# A minibinder against a DUF1064 domain-containing protein

The starting design is a 92-residue minibinder that pairs one of its strands with the edge of its target, a DUF1064 domain-containing protein from Pseudomonadota.

Target sequence: MKAGKQNKTEAAYEDSVLKPAMQAGEILWYRFEGVKLRLADNTFYTPDYAVMRADGAIEVHEVKGHWMDDARVKIKVAAEQYPFRFIAVKPLPKKRGGGWETEVFS

Starting binder: MERLISLEEGIEIAERMSPSLRIIYLRLLLQSARQGFVARIDDDGIVKVRIRVAFRRSDGRIKGRDLEAYFDPNRDQWVFDVIRDVSEEELR

The two are predicted to dock like this:
């Protein structure tokens, strides 16, 4: 799968969480890969979603269906360099009620 | 070559943007002006906004940073670059 394309888990998060939140006025804007953050010289991090909440706060949402540990390193490094709220979300299995589990890195 | 633009000119440019870009640029421009920075525009028409941010780290210390923010229309992405670290004394 090429980088920069939504996978099914990311699309599910957008459809079940981000779209309803925007329709309800809880967030003003979201965009898949909508922000690029410089971490070091020639080192960049583009998270899954950039989100702006209704109060203007910027959040980064990483969707972790099957995530490599290097993505966790980048989100931790970014959280130490930028004042945004950094979270990862993971789908919960139907046996555990479904929905999404959140891990906060900021 | 980059040139400085006033807050009023920045707002006028932002008003011609899509609704989501306009909202974000207006917030950035107003914060930047409150902090005494002046926005810039480059030869490609990209508005670049400097802001100072402060946040508490997990060890309880306050860290400040100057960021440069702009929207890259070719990548459809916001870019935030760290310009420099800001000392606690400068944040006072």
């Amino acid at each position: 799968m090429k980088a920069g394309k939504q996978n099914k888990t990311e699309a599910a998060y957008e459809d079940s969480v981000l779209k309803p939140a925007m329709q309800a006025g809880e967030i003003l804007w979201y965009r898949f890969e909508g922000v690029k953050l410089r971490l070091a010289d020639n080192t960049f991090y583009t998270p899954d979603y950039a989100v702006m909440r209704a109060d203007g706060a910027i959040e980064v949402h990483e969707v972790k269906g099957h995530w490599m540990d290097d993505a966790r390193v980048k989100i931790k490094v970014a959280a130490e360099q930028y004042p945004f709220r950094f979270i990862a979300v993971k789908p919960l299995p139907k046996k555990r009620g479904g929905g999404w589990e959140t891990e906060v890195f900021s | 070559m980059e040139r400085l633009i006033s807050l009023e000119e920045g707002i006028e440019i932002a008003e011609r943007m899509s609704p989501s870009l306009r909202i974000i640029y207006l917030r950035l421009l107003l914060q930047s002006a409150r902090q005494g920075f002046v926005a810039r525009i480059d030869d490609d028409g990209i508005v670049k906004v400097r802001i100072r941010v402060a946040f508490r780290r997990s060890d309880g210390r306050i860290k400040g940073r100057d960021l440069e923010a702009y929207f890259d229309p070719n990548r459809d992405q916001w870019v935030f670059d760290v310009i420099r670290d800001v000392s606690e004394e400068e944040l006072r």

Nothing here is measured: all structures and effects on binding are computed predictions.

In binder strand 5, Trp78 and Phe80 form backbone hydrogen bonds along target Gly34 to Lys36. Binder helix 2 rests against target Trp29 and Met52, while strands 3 and 4 cover target Glu80 to Pro83. Each variant is compared with its parent, the best design so far.

## The sheet face and helix 2

What does V53E/R65Y do in strands 3 and 4? Predicted binding is essentially unchanged. Binder Glu53 touches target Pro83 as valine does, and Tyr65 replaces a hydrogen bond to the backbone of target Gln81 with packing on that residue. Keeping both partners may explain the tolerance.

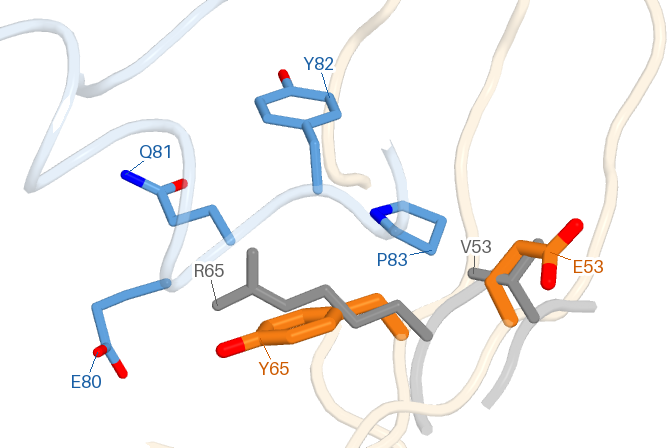
V53E/R65Y beside target Glu80 to Pro83, with old side chains gray, new ones orange and target residues blue. These views use one predicted model apiece and draw its polar contacts as dashes; the discussion ignores those that don't recur across predictions.

How does R27D fare in helix 2? Predicted affinity is lower. The parent's Arg27 lies against target Gly56, and aspartate both shortens the side chain and reverses its charge. The variant cannot be placed reliably, so its contacts are unknown.

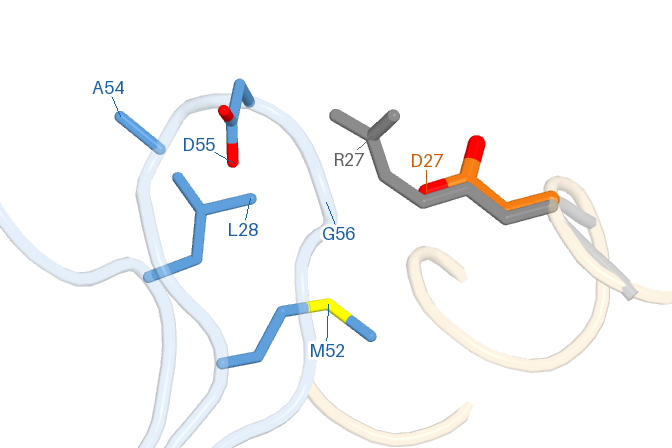
R27D laid onto the parent's pose, near target Leu28, Met52 and Gly56.

What about R27N/R57L? This variant is also predicted to bind more weakly, and its position is uncertain. Binder Arg57, in strand 3, forms a salt bridge and a hydrogen bond with target Glu80, which a leucine side chain cannot do. Losing either arginine could be responsible.

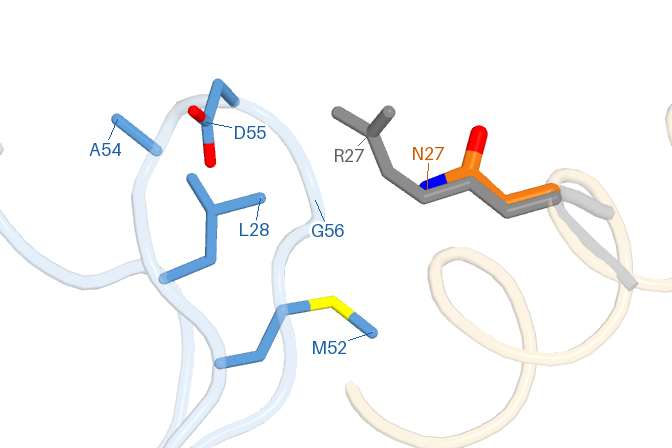
R27N superimposed on the parent's pose, beside target Leu28, Met52 and Gly56.

## The loops and strands 4 and 5

Does the loop mutation D43E matter? Predicted affinity stays about the same. Neither side chain makes lasting contact with the target, and the negative charge is preserved.

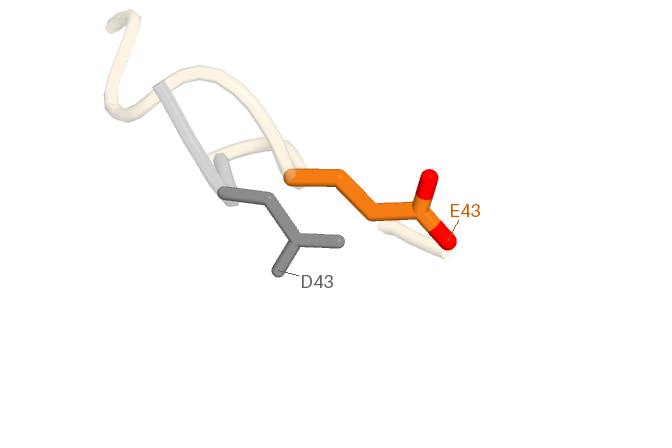
D43E, with no target residue close enough to draw.

What follows from L67V/D76T? The modelled interface deteriorates, leaving no dependable pose. In the parent, Leu67 of strand 4 meets target Tyr82, and loop residue Asp76 forms a salt bridge with target Arg31. Valine has less reach and threonine has no charge, so either may contribute.

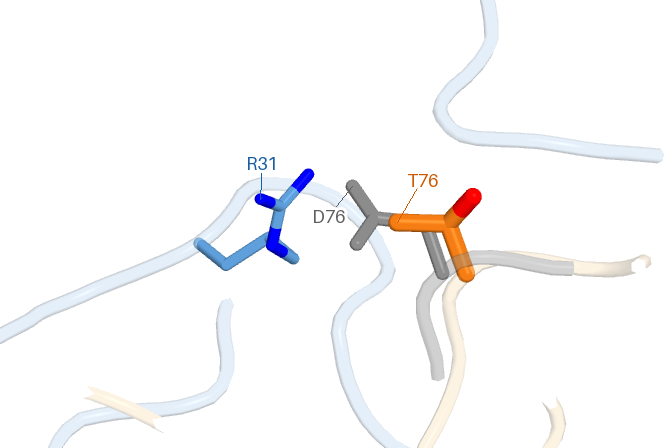
D76T beside target Arg31.

How does strand 5 respond to F80E/D81P? The pair is predicted to destabilize the complex, and no clear binding arrangement emerges. Binder Phe80 sits among target Val35, Leu37, Tyr82 and Phe84, whereas Asp81 only grazes target Arg38. Glutamate probably suits that hydrophobic patch poorly, and proline may distort the paired strand.

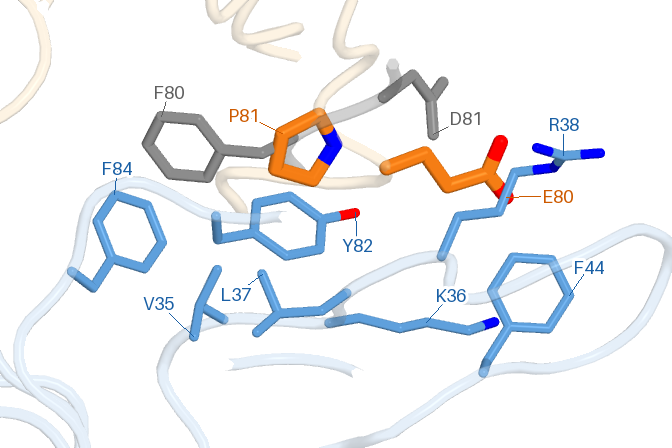
F80E/D81P with target Val35 to Arg38, Tyr82 and Phe84.

What does L67K do alone? Predicted binding is reduced. The variant's placement is unreliable, but a likely cost is putting a charge where the binder's leucine covers the ring of target Tyr82.

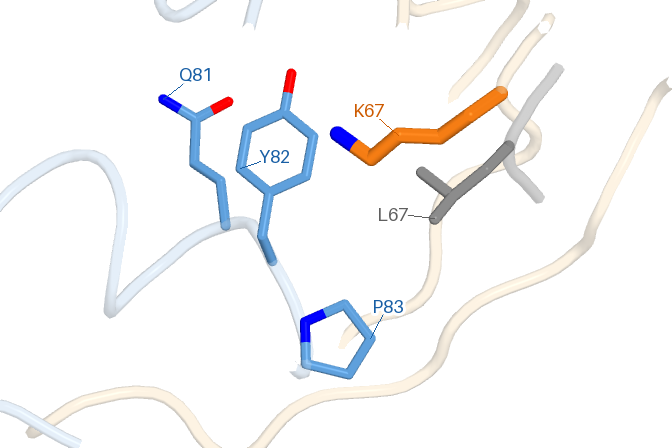
L67K near target Gln81, Tyr82 and Pro83.

## Helix 2 against target Trp29

What happens with I24L? Predicted affinity is far higher, and this variant replaces the starting design as parent. Binder Leu24 keeps isoleucine's contacts with target Trp29 and Met52 and also reaches Ile58. Moving the side chain's branch outward seems to fit this nonpolar surface better. Elsewhere, binder Ile23 meets target Met52, and binder Phe80 adds a backbone hydrogen bond with target Arg38.

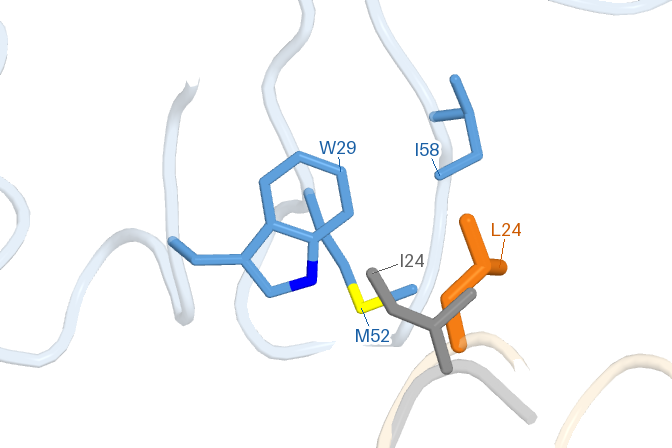
I24L among target Trp29, Met52 and Ile58.

And L24R at the same position? The modelled interface deteriorates sharply. Binder Arg24 still touches target Trp29 but loses Met52 and Ile58, suggesting that a long, charged side chain cannot settle into the patch.

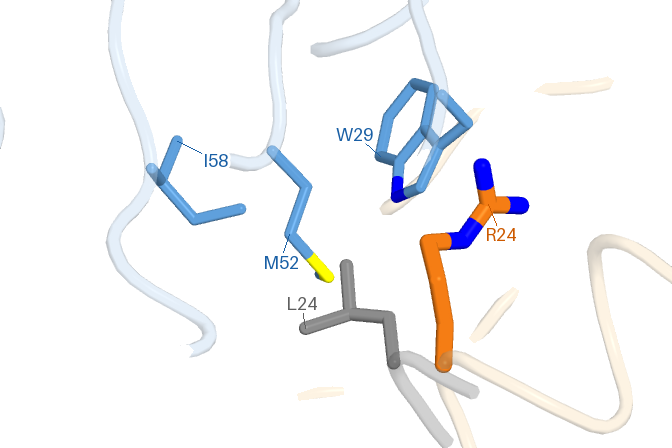
L24R with target Trp29, Met52 and Ile58.

## The strands around target Tyr82

What is the effect of F80V/V82D? The variant is predicted to bind more weakly. Binder Val80 retains the strand pairing but gives up target Val35 and Phe84. Binder Asp82 loses valine's packing against target Tyr82 and its backbone hydrogen bond to target Arg38. This pair alone cannot show which loss matters.

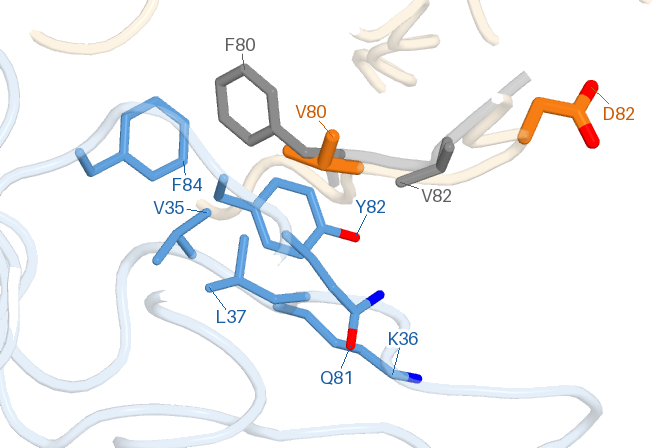
F80V/V82D near target Val35, Leu37, Tyr82 and Phe84.

How does F55L/V82F compare? Predicted binding is roughly unchanged. In strand 3, binder Leu55 keeps phenylalanine's contacts with target Gln81 to Pro83, though not Glu80. Binder Phe82 leaves target Tyr82 but preserves the backbone bond to target Arg38, so that packing appears dispensable here.

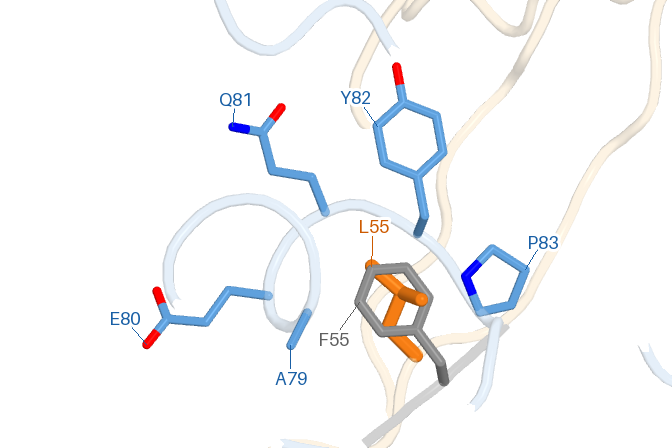
F55L alongside target Ala79 to Pro83.

Where does L67E lead? Predicted affinity is much lower. The parent's Leu67 now contacts both target Tyr82 and Pro83, and glutamate keeps only Tyr82. Together with L67K, this suggests that the site disfavors either charge.

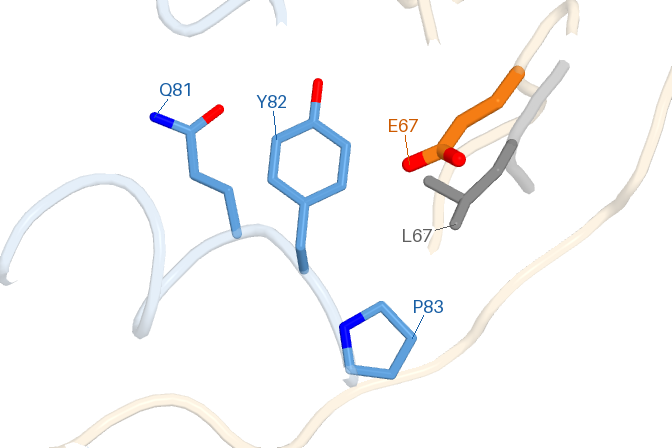
L67E beside target Gln81, Tyr82 and Pro83.

What does F80V do by itself? The modelled interface holds about level. Binder Val80 loses target Val35 and Phe84 but keeps Leu37, Tyr82 and the backbone bonds, while binder Trp78 picks up target Val35. This points to V82D as the liability in F80V/V82D, at least in that combination. The parent keeps Phe80.

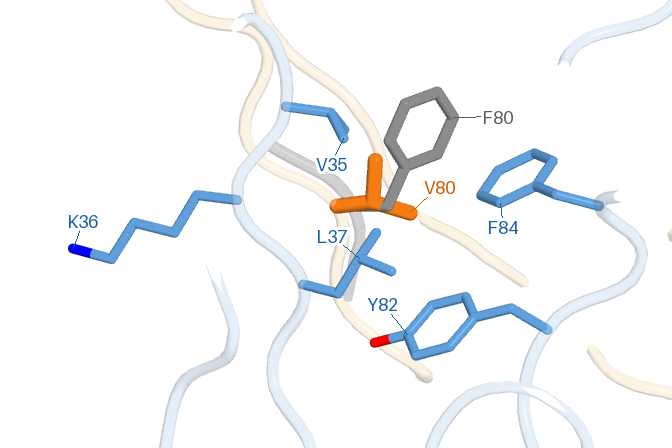
F80V with target Val35, Leu37, Tyr82 and Phe84.

What comes of L24K/F55Y? Predicted binding is greatly reduced, with no trustworthy pose. Lysine brings a charge to the nonpolar patch at target Trp29, echoing L24R. Tyrosine adds a hydroxyl where binder Phe55 meets target Glu80 to Pro83, and its share cannot be separated.

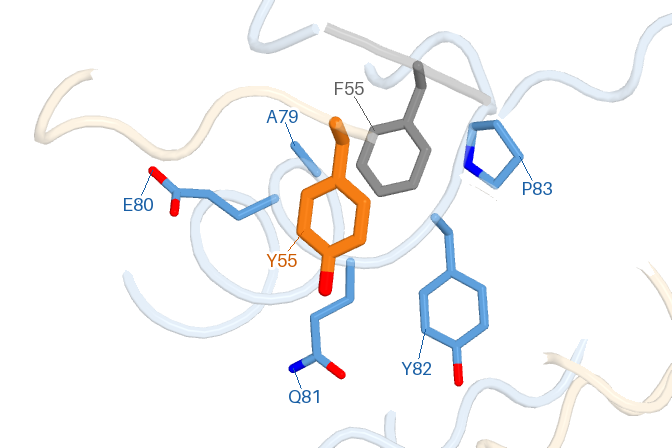
F55Y near target Ala79 to Pro83.

## The rim of the interface

How does F55L/R75S fare? It is predicted to bind far more tightly and becomes the parent. Binder Leu55 shifts to target Pro83 and Phe84, leaving Glu80 to Tyr82, while binder Lys63 gains hydrogen bonds to the backbone of target Ala79 and Glu80. In the binder loop, Ser75 removes a positive charge close to target Lys36. Relief of repulsion is plausible, since F55L/V82F changes little, but neither mutation is tested alone.

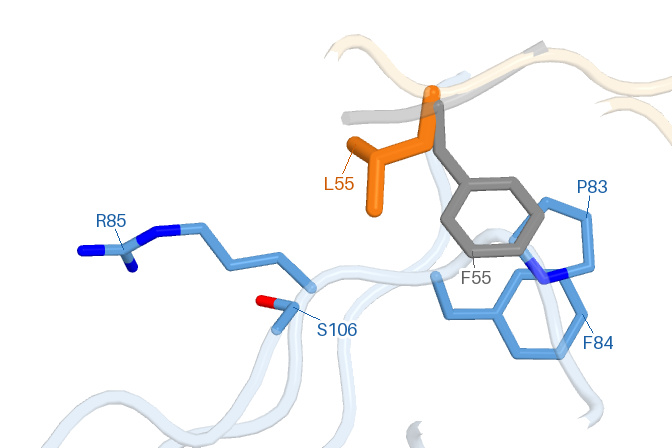
F55L with the old binder laid onto the new pose, near target Pro83, Phe84, Arg85 and Ser106.

What does N74D/S75T do in that loop? Predicted affinity hardly moves. Binder position 74 has no steady target partner in either form, and Thr75, like serine, is uncharged and only brushes target Lys36.

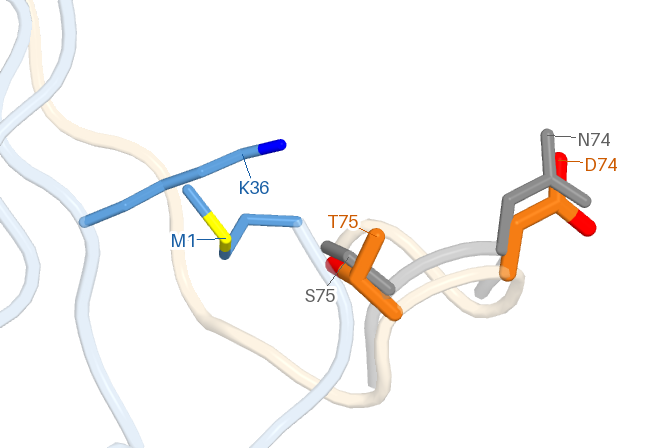
N74D/S75T near target Met1 and Lys36.

And I11E/R65K? Predicted binding is again about the same. Binder position 11, in helix 1, makes no persistent target contact. Binder Lys65 stays against target Pro83 but loses arginine's hydrogen bonds to the backbone of target Glu80 and Gln81. New bonds between binder Ser58 and target Ser106 may compensate.

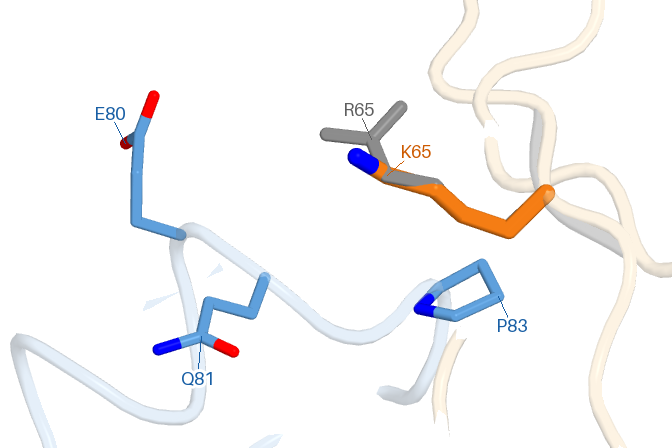
R65K beside target Glu80, Gln81 and Pro83.

What results from K63L/W78A in strands 4 and 5? The pair is predicted to stabilize the complex and is carried forward. Binder Leu63 gives up lysine's hydrogen bonds but offers target Pro83 a nonpolar partner. Binder Ala78 preserves the backbone pairing with target Gly34 and Lys36, which needs no aromatic ring. Binder Ser20 and Ile23 gain contacts with target Trp29, while binder Asp76 loses its salt bridge to target Arg31. These mixed changes do not single out either mutation.

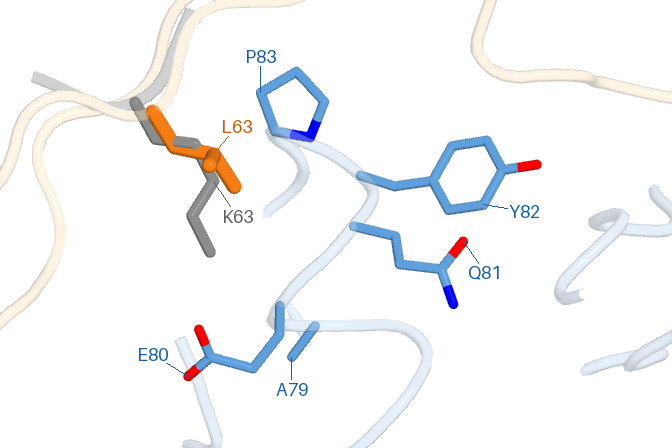
K63L alongside target Ala79 to Pro83.

## The whole interface

The best design overall carries I24L/F55L/K63L/R75S/W78A. Its interface is modelled with confidence, and its predicted affinity is far higher than that of the start.

Final binder: MERLISLEEGIEIAERMSPSLRILYLRLLLQSARQGFVARIDDDGIVKVRIRVALRRSDGRILGRDLEAYFDPNSDQAVFDVIRDVSEEELR

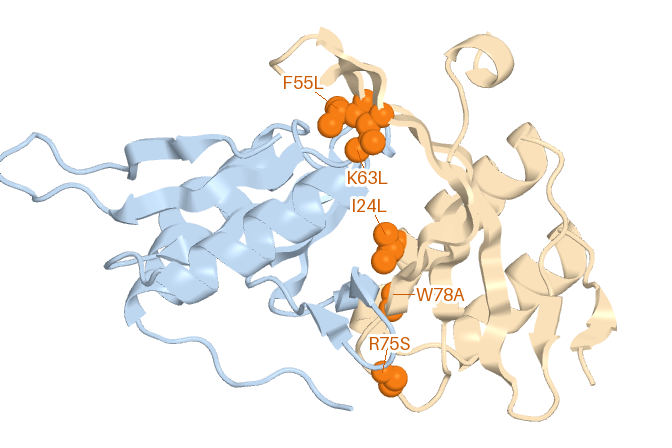
The final complex, with the target pale blue, the binder pale orange and side chains that differ from the start as orange spheres.

The predictions favor a paired strand flanked by nonpolar packing. Binder positions 78 and 80 supply backbone hydrogen bonds to target Gly34, Lys36 and Arg38. Alanine suffices at 78, at least alongside Leu63, and 80 accepts phenylalanine or valine. On helix 2, leucine is the preferred residue tried at 24, facing target Trp29. Binder Leu67 covers target Tyr82 to Phe84, supported by leucines at 55 and 63.

Around the rim, the predictions favor keeping binder Arg27, keeping Arg57 opposite target Glu80, and placing a small neutral residue at 75 near target Lys36. They argue against charges at binder positions 24 and 67, and, on the evidence of paired mutations, against aspartate at 82 and the F80E/D81P combination in the pairing strand.